User: A phenylalanine in a helix near the end of the target chain stands out at this site. How does a nanobody fit around it?

The target is 2-amino-4-hydroxy-6-hydroxymethyldihydropteridine pyrophosphokinase from unclassified Candidatus Omnitrophota, possibly one domain of it: MPVCYLGIGSNLGKREKNIKEAIKRINALEETKVIAASGLIETEPIGGPAGQPLFLNGALKIKTKLNAAELLKRLKKIEQELGRVKAARFAARVIDLDILFYGNKIIKRKNLKVPHPRVFMREFVLRPLSELL

The starting nanobody is: QVQLVESGGGLVQAGGSLRLSCAASGYDISYAFVGWFRQAPGKEREGVAAMLAAGGYTLYADSVKGRFTISRDKGKNTVYLQMDSLKPEDTATYYCAAIFFYSKDSAELQWGQGTQVTVSS

Predicted starting complex, target first:
């Protein structure tokens, strides 16, 4: 079971509750176990009007037998399920989930890039991740 | 024991150029995910450029696109940041960071100690 690192964030609703619920659902995935979660840091949204909610960002360490493409599919389903509970809106996601690393693999597909390109562009990704490395 | 050592900082006039180096020891940096960050006084550390190992992607912050170039020298186990057309707002301490993967279960994040870049008007 490769060790994978995920990014997790929320900027809508009860952000900590959303993150905890997402972790619970990830841990319930077939052949998957959440090993550790980082602390959360609060960051400003990139762009947009004043008064937008701040993000809570963190990282997860998991083990899984799911391959990277299937893992991504399951993470996107979790995002939609948590966001779709309040689906009257066109706006921001309740939860964001990204694959940062999938073991030591390098994957370059149109919709799946691992290591995630933004890891070294955004300190709010790298700092929580560093707690788990 | 992996270590990263930055060098090449200094004082330069606006419009000038510098090349920063990040020399790695204890690991072949070709197999690492490497990035440059900078931090100006009173500001948060921000990403500048990143390079995925071995034929991977390069990424740049919008503020430096077209002026900065990240590259590597395989033989010297070193990653470079070429900084051209420097501006006073580029003044910062620049840090190299790398994530090394030893196995499917083992990775390590290392930072250099930083090198100062000062761009005078």
């Amino acid at each position: 079971m490769p060790v994978c690192y995920l990014g997790i964030g929320s900027n809508l609703g009860k952000r900590e509750k959303n993150i905890k619920e997402a972790i619970k659902r990830i841990n319930a995935l077939e052949e998957t176990k959440v090993i550790a979660a980082s602390g959360l840091i609060e960051t400003e949204p990139i762009g947009g009007p004043a008064g937008q909610p701040l993000f809570l960002n963190g990282a997860l360490k998991i083990k899984t037998k799911l391959n990277a493409a299937e893992l991504l599919k399951r993470l996107k389903k979790i995002e939609q399920e948590l966001g779709r509970v309040k689906a009257a809106r066109f706006a921001a996601r309740v939860i964001d989930l990204d694959i940062l690393f999938y073991g030591n693999k390098i994957i370059k597909r149109k919709n799946l890039k691992v290591p995630h390109p933004r890891v070294f562009m955004r300190e709010f990704v790298l700092r929580p991740l560093s707690e788990l490395l | 024991q992996v270590q990263l050592v930055e060098s090449g900082g200094g004082l330069v006039q606006a419009g000038g150029s510098l090349r920063l180096s990040c020399a790695a020891s204890g690991y072949d940096i070709s197999y690492a995910f490497v990035g440059w960050f900078r931090q100006a006084p009173g500001k948060e550390r921000e990403g500048v450029a990143a390079m995925l190992a071995a034929g991977g992607y390069t990424l740049y912050a919008d503020s430096v696109k077209g002026r900065f170039t990240i590259s590597r020298d395989k033989g010297k186990n070193t990653v470079y940041l070429q900084m051209d057309s420097l501006k006073p707002e580029d003044t910062a301490t620049y840090y190299c960071a790398a994530i090394f993967f030893y196995s499917k279960d083992s990775a390590e994040l290392q930072w250099g100690q930083g090198t100062q870049v000062t761009v005078s008007s």

Reply: That is the target's F120, and the binder's F37, A50 and I99 lie against it. Every structure and binding effect here is computed, not measured. Nanobody numbering simply runs along the chain, and each trial mutates the running best, initially this starting design.

User: What comes of G to R at both positions 35 and 55?

Reply: The pair is predicted to diminish binding sharply and is dropped. The binder's G35 only grazes the target's F120, and G55 its K108. The variant cannot be placed reliably, so crowding near the ring and repulsion from the lysine are only guesses.

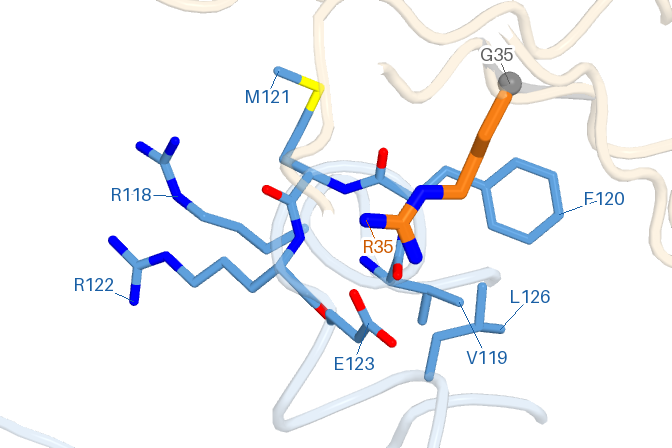
G to R at position 35, overlaid on the earlier pose near target F120, M121 and E123, with the old side chain gray, the new orange and target residues blue. Throughout, dashed lines are the polar contacts of just the one model drawn; only those that persist from model to model count as bonds in the text.

User: And A to L at position 54, Y to R at 57 and F to I at 101?

Reply: That variant is less likely to bind, by the model, so the start stands. The binder's A54 has no consistent partner, but Y57 rests on the target's K108, and the binder's F101 meets the target's own F101 and N104. The new pose is too uncertain to assign blame.

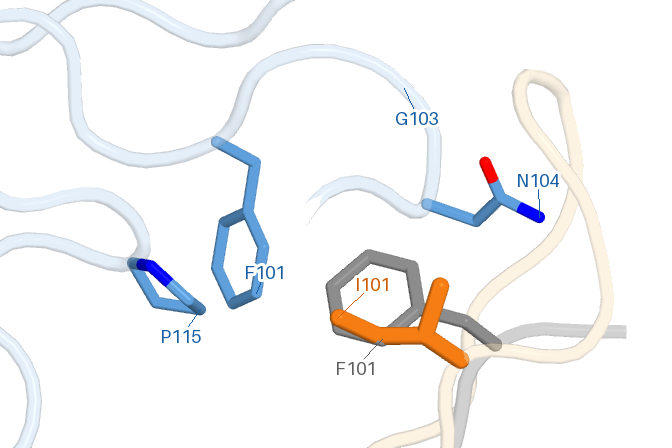
F to I at position 101, with target F101, N104 and P115.

User: What about I to R at position 99 with L to F at 109?

Reply: They are predicted to diminish binding greatly and are discarded. The binder's I99 touches the target's F101 and F120, while L109 meets its L126 and S130. No dependable pose emerges, though burying a charge in such nonpolar surroundings could be costly.

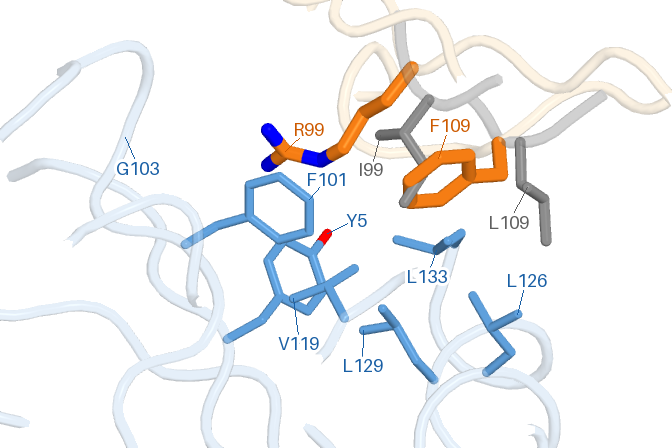
I to R at position 99 and L to F at 109, with target F101, L126 and L133.

User: How do L to V at position 52 and K to E at 104 fare?

Reply: They are predicted to boost binding and give a new running best. In CDR2, L52 has no stable contact, whereas V52 reaches the target's I106 and P115, and the binder's Y57 gains a hydrogen bond to the P115 backbone. Position 104 still only skims the target. A shorter side chain may seat CDR2 better, but neither mutation is tested alone.

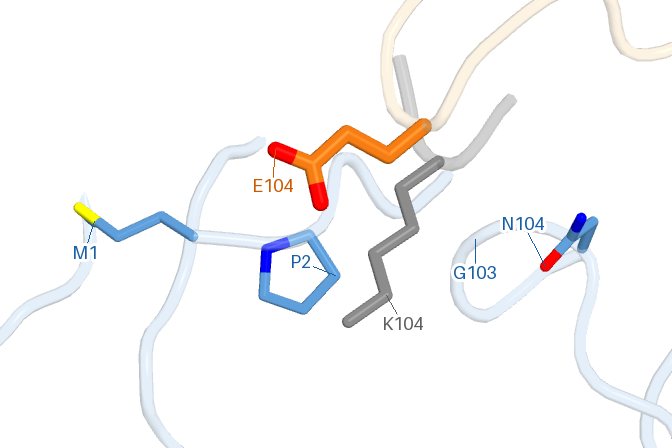
K to E at position 104, with target P2, G103 and N104.

User: Suppose Y to R at position 57, F to W at 101 and A to Y at 107?

Reply: The result is far less likely to bind, by the model, and is set aside. R57 gives up the backbone hydrogen bond and sits near the target's K113, probably repelling it. W101 loses the target's F101, and the binder's R45 loses a salt bridge to E123. Y107 gains the target's Y5, F101 and L133, apparently without compensating.

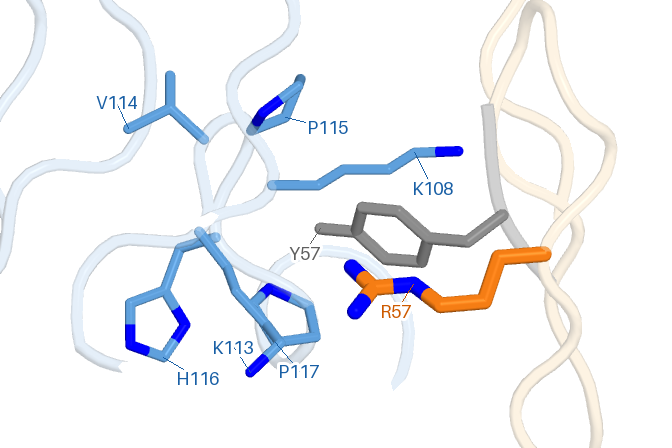
Y to R at position 57, with target K108, K113 and P115.

User: What happens with V to L at position 34 and E to F at 104?

Reply: Together they are predicted to diminish binding, so neither stays. Before and after, position 34 just brushes the target's F120, and 104 its P2, V3 and G103. Elsewhere, contacts with the target's M121, E123 and S130 slip, but the mutated residues' own contacts don't explain the decline.

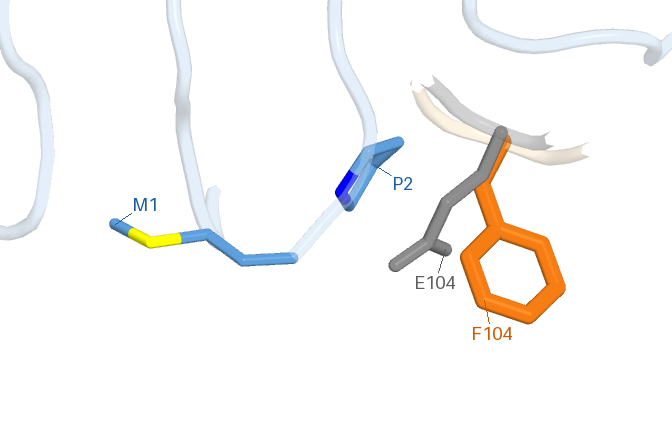
E to F at position 104, with target M1 and P2.

User: And F to L at position 33, V to T at 52 and A to V at 53?

Reply: This design is more likely to bind, by the model, and becomes the running best. In CDR1, L33 keeps the target's F101, P115 and F120 and adds V119. T52 holds the same partners as valine, while V53 loses alanine's faint touch on the target's I106. The binder's L109 shifts from L126 to F120. Flexible leucine may fit this hydrophobic patch better than a ring, though the credit is shared.

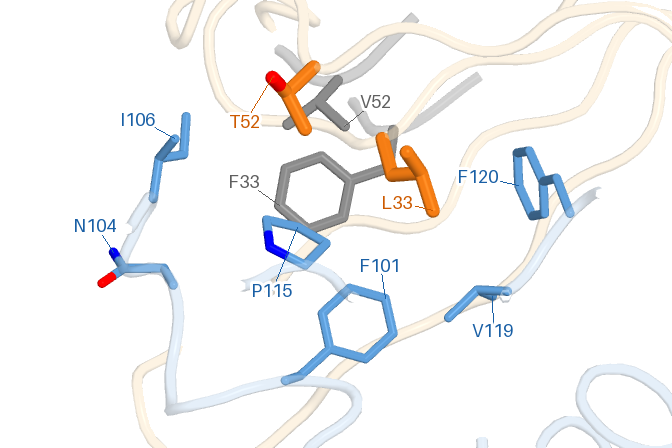
F to L at position 33 and V to T at 52, with target I106, P115, V119 and F120.

User: What do F to L at position 101 and D to I at 105 do?

Reply: They are predicted to boost binding, and both carry forward. In CDR3, L101 retains the target's F101 and N104 but leaves Y5 and G103. Position 105 trades a salt bridge with the target's K63 for nonpolar contact with V3, and the binder's E104 forms a backbone-to-backbone hydrogen bond with that valine. Fitting closely against this strand may be worth more than the charge pair.

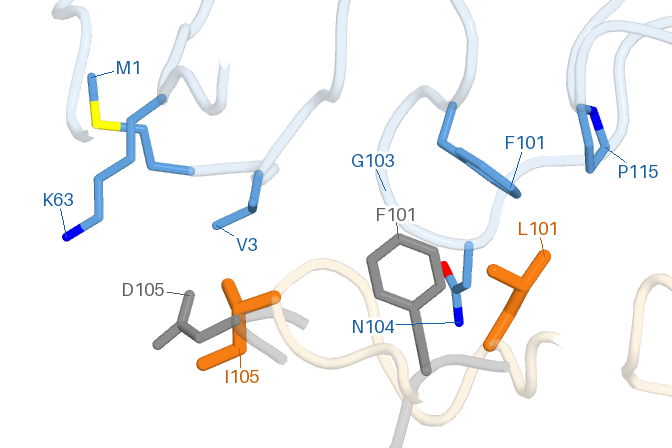
F to L at position 101 and D to I at 105, with target V3, K63, F101 and N104.

User: How about L to Q at position 33, S to N at 103 and E to Y at 104?

Reply: By the model, this variant is much less likely to bind, and it goes no further. Q33 keeps the target's F120 but swaps V119 for P115, and the binder's A50 loses F120. Position 103 stays peripheral, while Y104 keeps the backbone bond and adds the target's P2. A polar amide in the hydrophobic patch is a plausible, unproven cause.

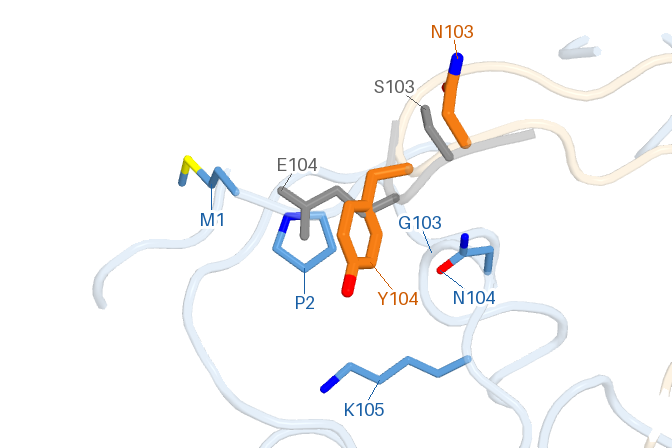
E to Y at position 104 and S to N at 103, with target P2, G103 and N104.

User: And Y to E at position 57 with L to F at 109?

Reply: The pair is predicted to diminish binding steeply and is dropped. Y57 lies along the target's K108, K113 and P117, hydrogen bonding to K113, whereas E57 scarcely reaches K108. F109 exchanges the target's F120 for L126, and the binder's A50 also leaves F120. Either loss could matter.

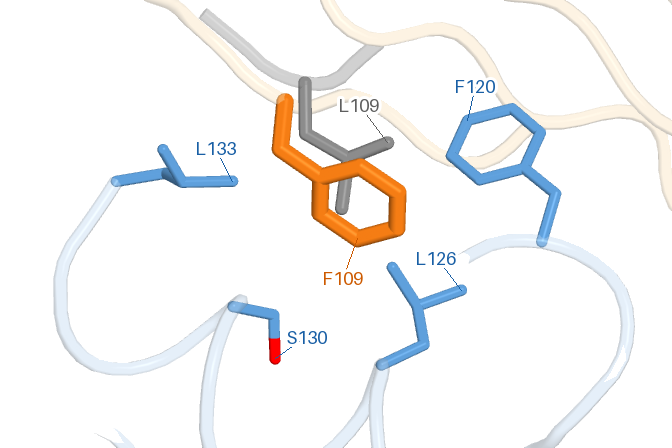
L to F at position 109, with target F120, L126, S130 and L133.

User: What follows from T to V at position 52, Y to L at 102 and A to L at 107?

Reply: These are predicted to boost binding, making a new running best. T52 by now only grazes the target's P117, and valine restores contact with I106 and P115, which the binder's L101 also gains. Position 102 remains marginal. Where A107 hardly reaches the target's L133, leucine nestles against Y5, F101 and L133. Fuller hydrophobic coverage probably helps, though tyrosine reaches those same residues in an earlier, weaker variant.

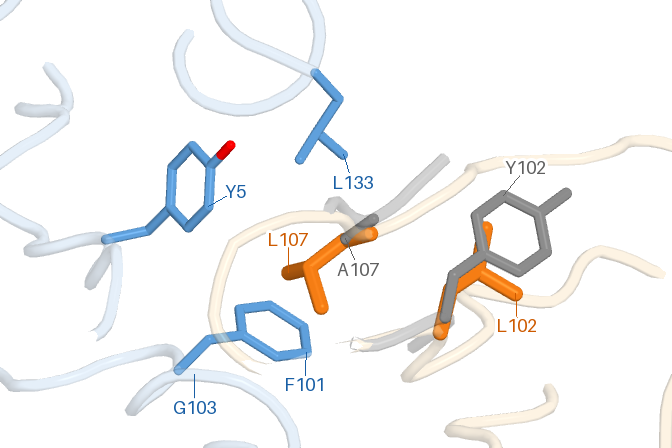
A to L at position 107 and Y to L at 102, with target Y5, F101 and L133.

User: What about Y to L at position 57 and L to G at 109?

Reply: They leave the design far less likely to bind, by the model, and are not kept. L57 retains the target's P117 and moves from K108 to K113, but has no hydroxyl to bond with the P115 backbone. G109 abandons the target's F120 and L133, presumably leaving a hydrophobic gap.

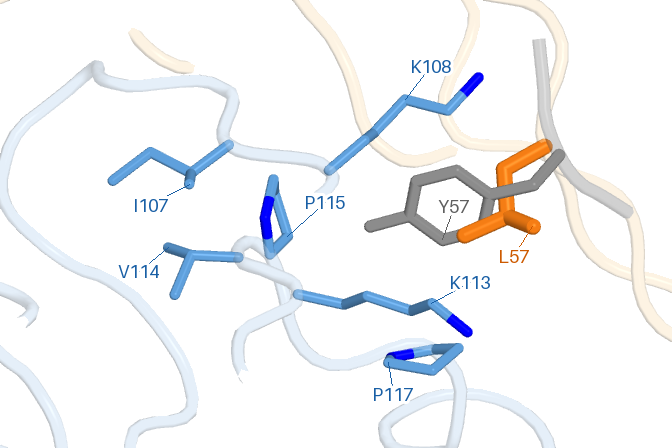
Y to L at position 57, with target K108, K113, P115 and P117.

User: And G to V at position 55 with Y to D at 57?

Reply: Predicted binding is about unchanged, so the running best stays. V55 firms up glycine's slight contact with the target's I106. D57 loses the backbone hydrogen bond but keeps K108 and P117, forming a salt bridge with the lysine. Gains may offset the loss, so tyrosine is not indispensable, at least alongside V55.

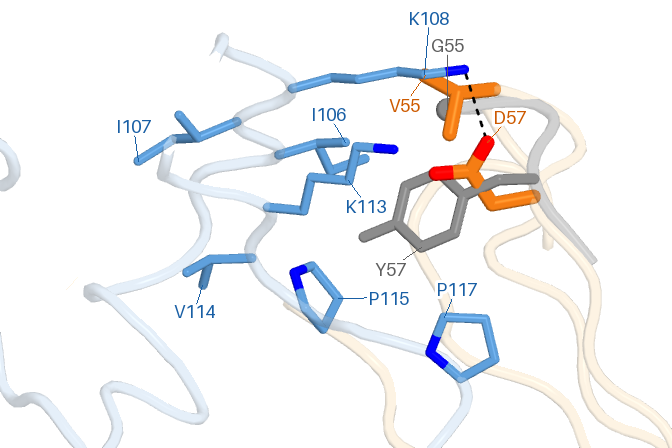
Y to D at position 57 and G to V at 55, with target I106, K108 and P117.

User: What of S to D at position 30 and G to I at 55?

Reply: The variant is about as likely to bind, by the model, and is not adopted. Like serine, D30 merely brushes the target's I106. I55 leans on I106 and K108 more firmly than glycine, suggesting that this edge has room for bulk but offers little reward.

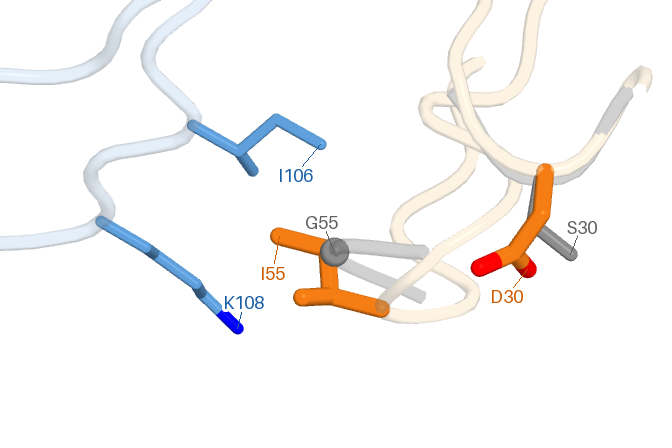
G to I at position 55 and S to D at 30, with target I106 and K108.

User: How do L to I at position 101 and S to T at 103 turn out?

Reply: They are predicted to diminish binding and are left out. I101 keeps the target's N104 and P115 but loses F101 and I106, while position 103 still only skims G103 and N104. Branching nearer the backbone may keep isoleucine from matching leucine's reach.

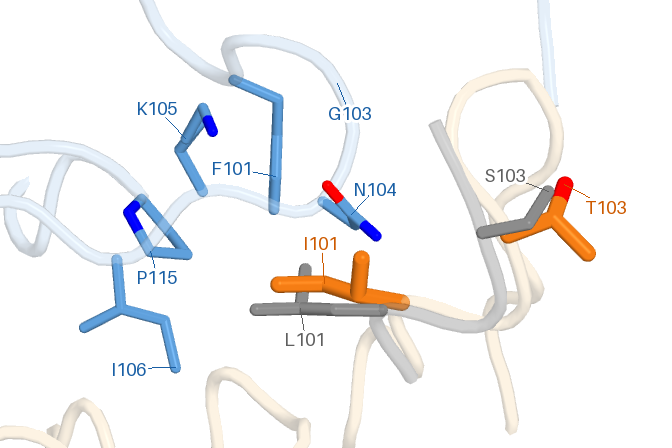
L to I at position 101 and S to T at 103, with target F101, N104, I106 and P115.

User: And S to M at position 30, A to W at 50 and Y to F at 57?

Reply: This set is predicted to diminish binding heavily and is discarded. S30 lightly touches the target's I106, and A50 its F120 and M121. The variant has no trustworthy pose. Tryptophan may be too large there, and phenylalanine lacks Y57's hydrogen-bonding hydroxyl, but these effects cannot be separated.

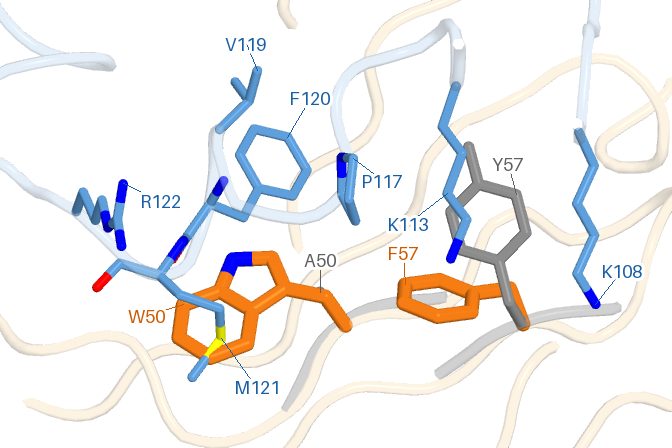
Y to F at position 57 and A to W at 50, overlaid on the earlier pose with target K108, P117, F120 and M121.

User: Which design is best overall?

Reply: The one that introduces L102 and L107. It is far more likely to bind than the start, by the model, and its interface is confidently predicted. It also carries L33, V52, V53, L101, E104 and I105.

Its sequence is: QVQLVESGGGLVQAGGSLRLSCAASGYDISYALVGWFRQAPGKEREGVAAMVVAGGYTLYADSVKGRFTISRDKGKNTVYLQMDSLKPEDTATYYCAAIFLLSEISLELQWGQGTQVTVSS

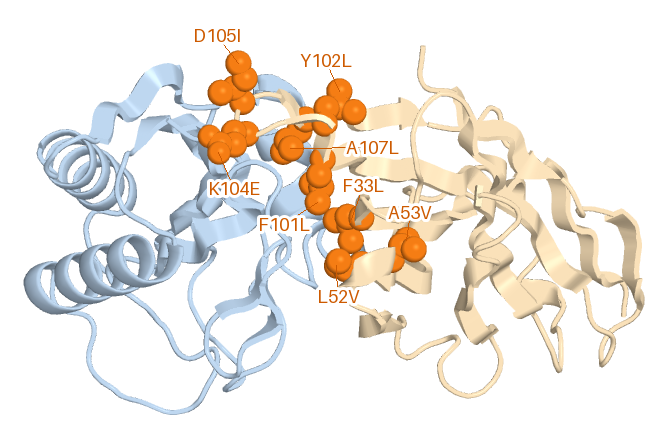
The final complex, with the target pale blue, the binder pale orange and side chains differing from the start as orange spheres.

User: So what does this target want from a binder?

Reply: The predictions favor nonpolar side chains, mostly of moderate size. The binder's L33, F37, A97, I99 and L109 surround the target's F120. L101 and L107 cover the target's F101, V52 meets its I106 and P115, and I105 rests on its V3.

Polar contacts complete the fit: the binder's R45 pairs with the target's E123, E104 bonds to the V3 backbone, and Y57 to the P115 backbone. Aspartate at 57 is tolerated together with V55.

Because the mutations come in groups, the warnings are tentative. The predictions disfavor arginine near the target's lysines, charged, polar or oversized replacements around F120, glycine or phenylalanine at binder position 109, isoleucine at 101 and aromatic rings at 104.